Tuning a nanobody against a bacterial thioesterase

The nanobody covered a patch of a Pseudomonadota thioesterase made of neighbouring beta strands, a charged loop running out of one of them, and a stretch near the N terminus.

Target sequence: MARIRLALPAQSLFQLTLPIRIQDINYGGHLSNSAILGLAHEARIAFLAQHGWQELNIEGCGIIMADAAIQFRAEAFHGEMLNISVGLMDAFEYGCDMFYRMVRESDAKEIALVKTALVFFDYGSRSKVAMPAAFASLIPG

Starting nanobody: DVQLVESGGGLVQPGGSLRLSCAASESISGVSLIAWYRQGPGEQRELVAVISRAGKSRYADSVKGRFTISRDNAKNMVYLLMSNLRPEDTAVYYCNRLYGLPWGQGTQVTVSS

In silico complex, binder last:
Amino acid sequence: MARIRLALPAQSLFQLTLPIRIQDINYGGHLSNSAILGLAHEARIAFLAQHGWQELNIEGCGIIMADAAIQFRAEAFHGEMLNISVGLMDAFEYGCDMFYRMVRESDAKEIALVKTALVFFDYGSRSKVAMPAAFASLIPG
Amino acid sequence: DVQLVESGGGLVQPGGSLRLSCAASESISGVSLIAWYRQGPGEQRELVAVISRAGKSRYADSVKGRFTISRDNAKNMVYLLMSNLRPEDTAVYYCNRLYGLPWGQGTQVTVSS
Repeated sequence: MARIRLALPAQSLFQLTLPIRIQDINYGGHLSNSAILGLAHEARIAFLAQHGWQELNIEGCGIIMADAAIQFRAEAFHGEMLNISVGLMDAFEYGCDMFYRMVRESDAKEIALVKTALVFFDYGSRSKVAMPAAFASLIPG
Repeated sequence: DVQLVESGGGLVQPGGSLRLSCAASESISGVSLIAWYRQGPGEQRELVAVISRAGKSRYADSVKGRFTISRDNAKNMVYLLMSNLRPEDTAVYYCNRLYGLPWGQGTQVTVSS
């Protein structure tokens, strides 16, 4: 059975620290799968805001998530602090991948790797559009 | 933003030891995760070791048991003690916040056979 393998760039464009809150905890007492995507979403919003952008307005167009992949590395628990590093990779005409590395600050343990595929979208025309040049300039390579 | 400057590289024989230093421009007591990376000839930069504010460390498999990362928050210093060096450890070594930018100039370590 093939396991998801995420080969992510070594360097990121943005980092922030977020606490794991009680609402992020599943019945089993650890960080839930859906909370990982929620934390990634918070990190994405903060990254965009640093550039004066919003998900609905990046140089006049928005983004939609086409897919996501998560590699779970270790359990994390309420009250722990996660350093979340955000970067961009694999640019194409209409989008790119955004990646997230989540590391527990207390012991440097890697908790999760996340990659989301983003496609640029014009809500007025309801179609995908070319990635704005200002955004594309942030993507290595 | 904290700037980190690497030093202590040099030429060493296989089996030898070196201690790399990473001097911070300002206090690192609030910086949670600091790492050493290396980039060999024609290779991609790789994570070598990482240390938390509290001194917990983790290592790449290729260097476990041979390298030790440490930090002295009072002196704003991070160190990488490299022992039992091998030719494949030859690289430019970089110190940075984990996954951070920008990179410094690095310090060259050359292990001659």

Every structure and binding outcome here came from computation, with nothing measured experimentally. Residues are numbered sequentially along each chain, without an antibody scheme.

At the start, binder L33 in CDR1 lay across target N83, V103, E105 and A108. CDR2 met the target's S106–K109 loop, and Y99 in CDR3 paired its backbone with target S12 while resting against target R101. Each step modified the best design so far, called the reference.

1. S52->L/R58->Y/G100->S gave a large predicted loss. Binder S52 had hydrogen-bonded to the backbone of target S106, and R58 had formed a salt bridge with target D107. Removing both may have released that loop, but the variant could not be placed reliably.

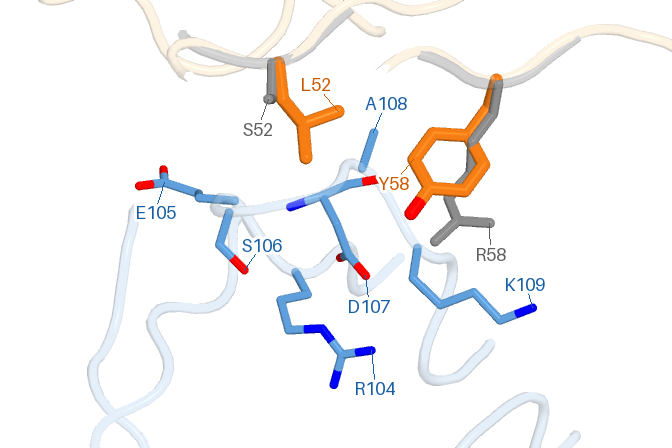
R58->Y and S52->L overlaid on the reference pose beside target R104–K109, with old side chains gray, new ones orange and target residues blue. The close-ups each come from a single predicted structure, whose polar contacts are dashed; a bond that most other predictions lack is treated as absent in the text.

2. I28->L/L33->F/S52->A was predicted to boost binding and became the reference. F33 kept the leucine's partners and also reached target R104, while A52 gave up the serine's hydrogen bond and settled against target D107. Position 28 made no lasting contact. Broader packing plausibly helped, although no single substitution can take the credit.

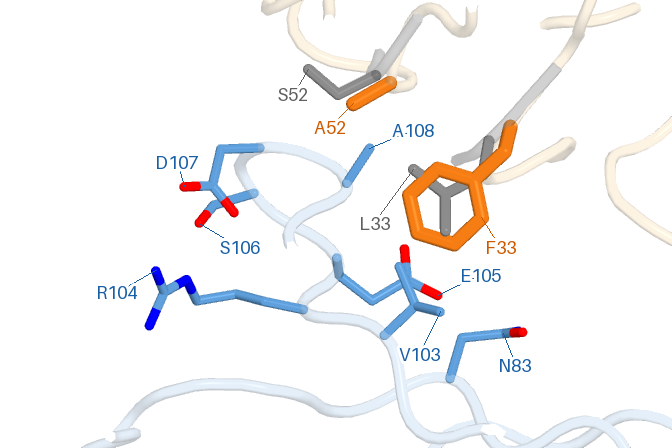
L33->F and S52->A with target N83 and V103–A108.

3. With F33->Y/K56->V/Y99->N, computed binding went down sharply. A hydroxyl was added to the ring facing target V103, a lysine was removed beside acidic target D107, and the ring against target R101 disappeared. No dependable pose emerged to separate these effects.

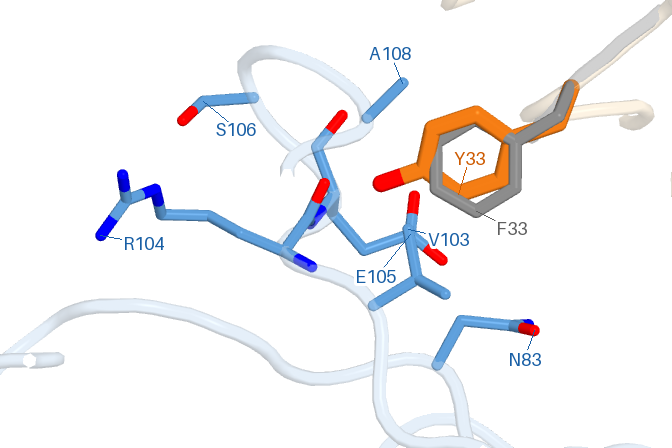
F33->Y overlaid on the reference pose near target N83, V103 and E105.

4. S32->K/R58->K/L98->Q was predicted to bind much worse, with its placement unresolved. S32 had hydrogen-bonded to target E105. Lysine complements that charge but may be too long for the spot, and at 58 it may not reproduce arginine's hold on target D107.

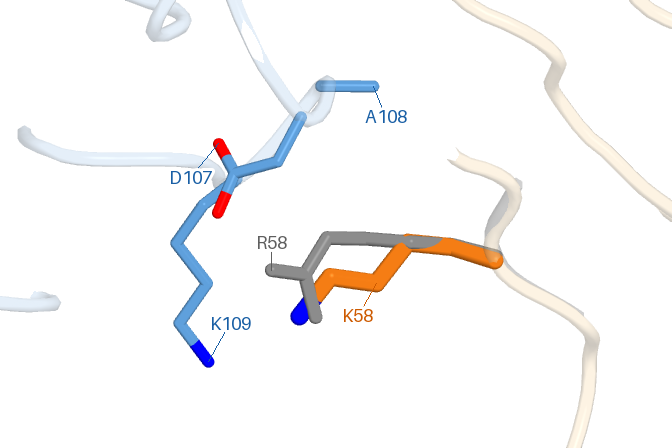
R58->K on the reference pose beside target D107–K109.

5. F33->L/K56->I/L101->T left computed binding about the same, and the reference stayed. L33 lost touch with target R104, I56 still leaned on target D107, and T101 only grazed target S12. Binder L98 regained contact with target V103, perhaps compensating. Neither the ring at 33 nor the charge at 56 appeared essential.

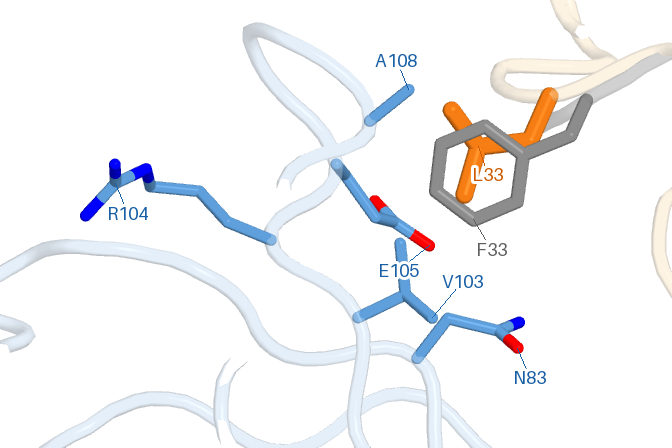
F33->L among target N83, V103–E105 and A108.

6. A54->S/Y99->W/G100->N brought a large predicted loss. S54 gained a hydrogen bond to the backbone of target S106, and W99 kept the tyrosine's contacts while adding target A10. However, binder positions 100 and 103 both let go of target Q11, which may have outweighed those additions.

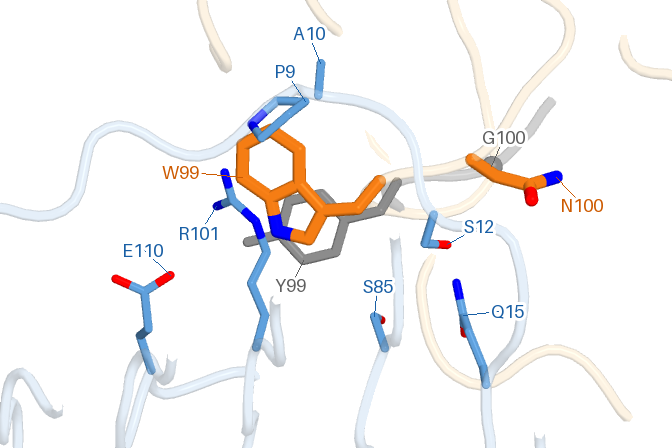
Y99->W and G100->N with target A10, S12, Q15 and R101.

7. S32->R/F33->E/R58->H was predicted to diminish binding greatly. No trustworthy complex emerged, but in the old geometry E33 would bring a negative charge against target V103 and E105, and histidine would probably lose the salt bridge to target D107.

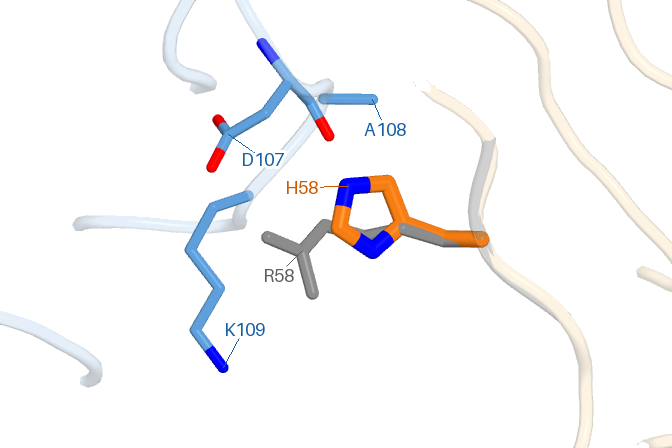
R58->H superimposed on the reference pose by target D107–K109.

8. Computed binding also fell steeply for S32->H/F33->Y/R58->V, which found no settled position. Two enlarged CDR1 side chains may have crowded target E105, and valine has no polar group to offer target D107.

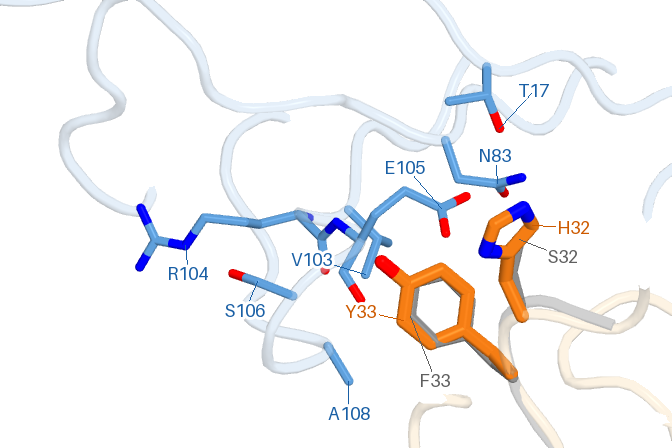
F33->Y and S32->H on the reference pose near target N83, V103 and E105.

9. F33->I/V50->K/Y99->F produced a large predicted loss. V50 had sat against target A108, so a lysine there would put charge into a small nonpolar contact near target K109. With the pose uncertain, the loss of the ring at 33 or the hydroxyl at 99 could also be responsible.

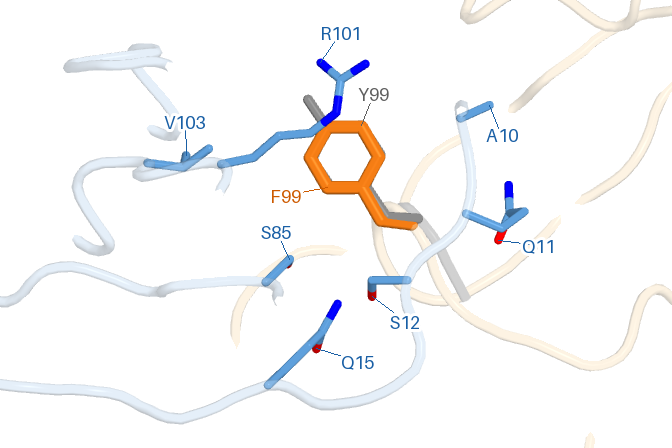
Y99->F with target S12, S85 and R101.

10. S32->K/F33->Y/L98->F was predicted to bind far worse. All three substitutions added bulk around target V103 and E105, where F33 already fitted. Crowding is a reasonable guess, though the new contacts could not be established.

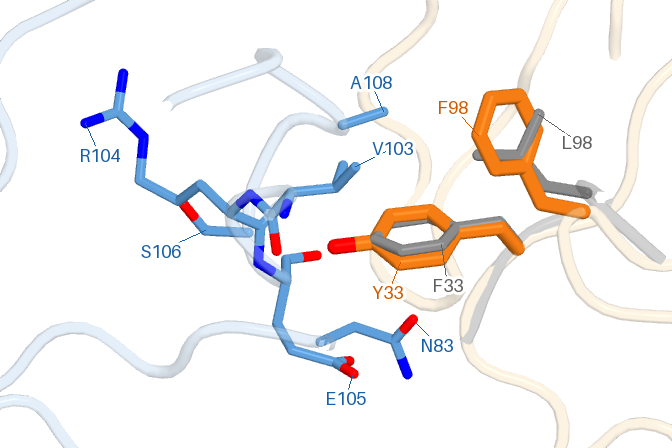
F33->Y and L98->F overlaid on the reference pose by target N83, V103 and E105.

11. For Y99->N/G100->Y/L101->H, computed binding went down a long way. N99 retained the backbone pairing with target S12, Y100 spread over target L13, F14 and Q15, and H101 added a backbone bond to S12. Across the interface, binder R58 lost its salt bridge and hydrogen bond to target D107, suggesting that the reshaped CDR3 fitted at CDR2's expense.

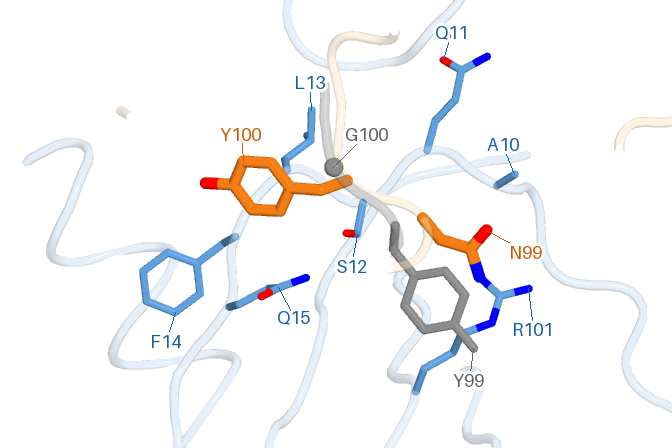
Y99->N and G100->Y with target A10–Q15 and R101.

12. R53->K/L98->I/Y99->G led to a large predicted loss and no credible placement. R53 had only brushed target E105. Glycine at 99 removed the ring lying on target R101 and, together with the branched isoleucine next door, may have disturbed the backbone that paired with target S12.

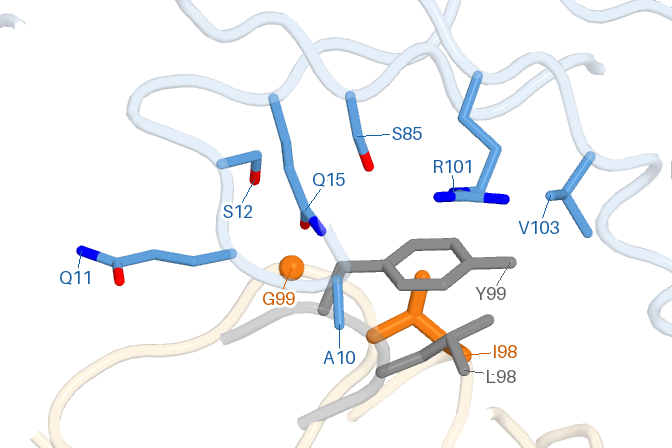
Y99->G and L98->I beside target S12, Q15, R101 and V103.

13. S32->I/L98->F/G100->D was predicted to diminish binding severely. I32 touched target E105 and F98 touched target V103, but the three positions lost their hydrogen bonds to target E105, Q15 and Q11, respectively. The added nonpolar contact apparently did not compensate.

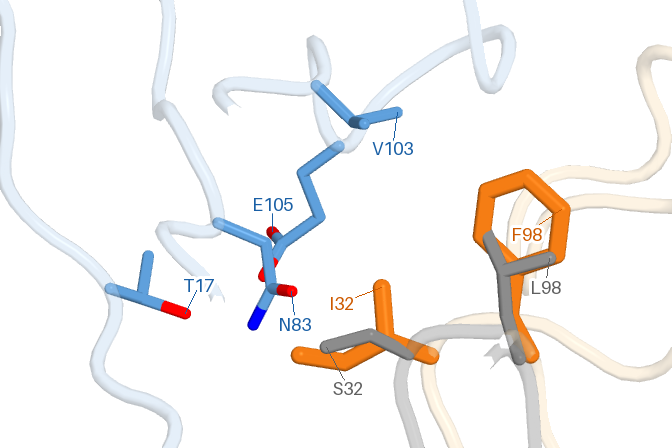
S32->I and L98->F with target T17, N83, V103 and E105.

14. S32->R/F33->M/R58->K sent computed binding far down, leaving no interpretable pose. Long, flexible side chains replaced the serine at target E105 and the ring over target V103, and may have been harder to seat. Lysine also offered target D107 fewer hydrogen-bonding options than arginine.

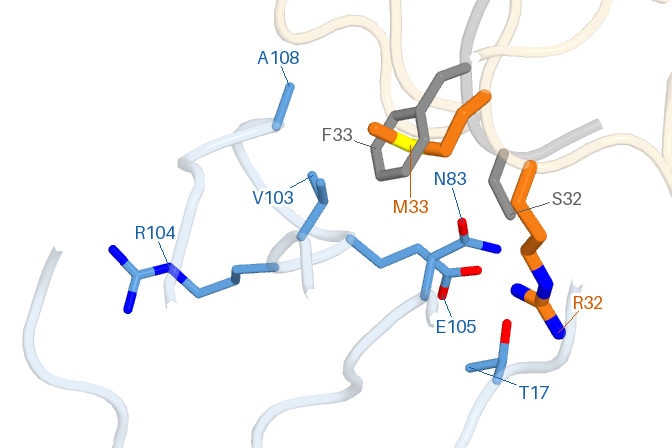
F33->M and S32->R near target N83, V103–E105 and A108.

15. I34->V/R58->Q/L101->T gave a predicted gain and became the reference. Q58 lost the salt bridge but kept the hydrogen bond to the backbone of target D107, and lay against target A108 and K109. Being neutral, it plausibly relieved repulsion from target R104 and K109. T101 stayed on target Q11, V34 made no persistent contact, and binder L98 and Y99 recovered packing with target V103 and a hydrogen bond to target R101, respectively. The three substitutions' shares remained unresolved.

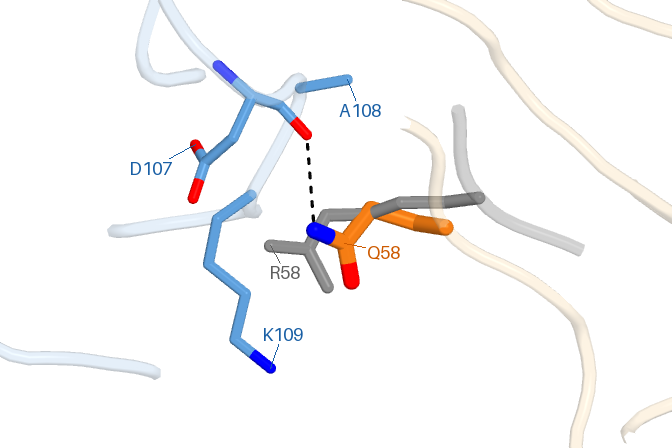
R58->Q beside target D107, A108 and K109.

16. S32->A/F33->L/G100->S made essentially no difference to predicted binding and was not kept. A32 touched target E105 without a hydrogen bond, L33 no longer reached target R104, and S100 bonded to target Q15 in place of Q11. Small side chains at 32 and 100 seemed acceptable even without the original hydrogen bonds.

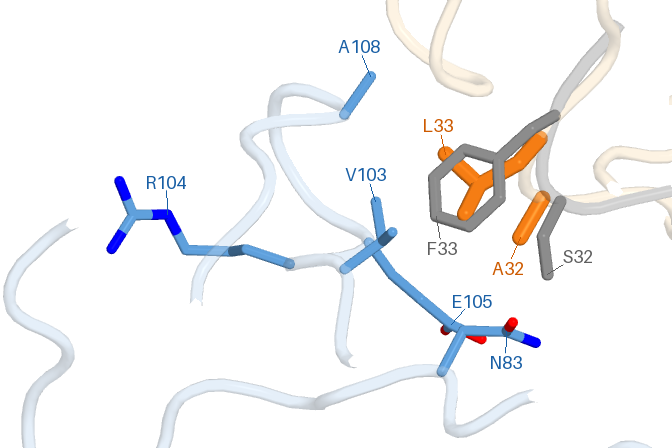
F33->L and S32->A with target N83, V103–E105 and A108.

17. K56->H/Y99->D/T101->S was predicted to bind much worse and could not be positioned with confidence. Y99 had lain along target R101 and hydrogen-bonded to both it and target E110. Aspartate might suit the arginine's charge, but it lacks the ring's reach and could repel E110.

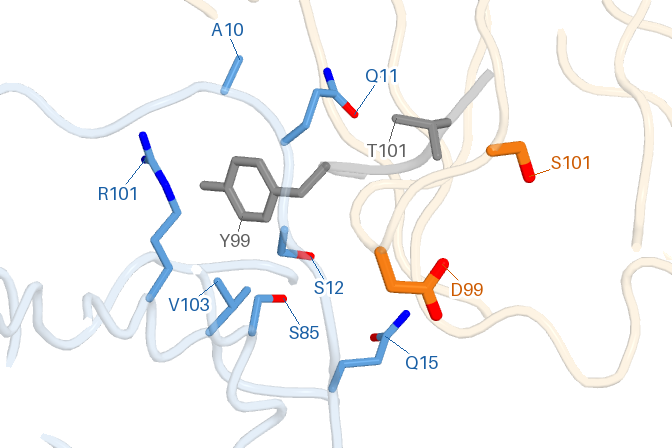
Y99->D and T101->S on the reference pose near target Q11, S12 and R101.

The best design came from step 15 and carried I28->L/L33->F/I34->V/S52->A/R58->Q/L101->T. It was predicted to bind better than the start, with moderate confidence in the modelled interface.

Final nanobody: DVQLVESGGGLVQPGGSLRLSCAASESLSGVSFVAWYRQGPGEQRELVAVIARAGKSQYADSVKGRFTISRDNAKNMVYLLMSNLRPEDTAVYYCNRLYGTPWGQGTQVTVSS

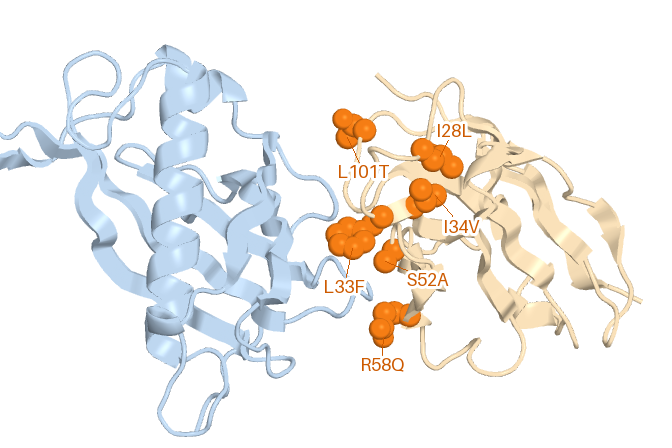
The whole final complex, with the target pale blue, the binder pale orange and side chains that differ from the start as orange spheres.

On this target, the predictions favored phenylalanine or leucine at binder position 33, covering target V103 and A108, with a small serine or alanine at 32 beside target E105. Along the charged loop, they favored compact V50 and A52 and a neutral glutamine at 58 that bonds to the backbone of target D107. In CDR3, they favored L98 against target V103, tyrosine at 99 linking target S12, R101 and E110, and glycine or serine at 100, with T101 and W103 against target Q11.

The predictions argued against bulky residues at 32 or 100, tyrosine or charge at 33, and replacing L98 or Y99. Each of these always accompanied a large predicted loss, though always alongside other substitutions.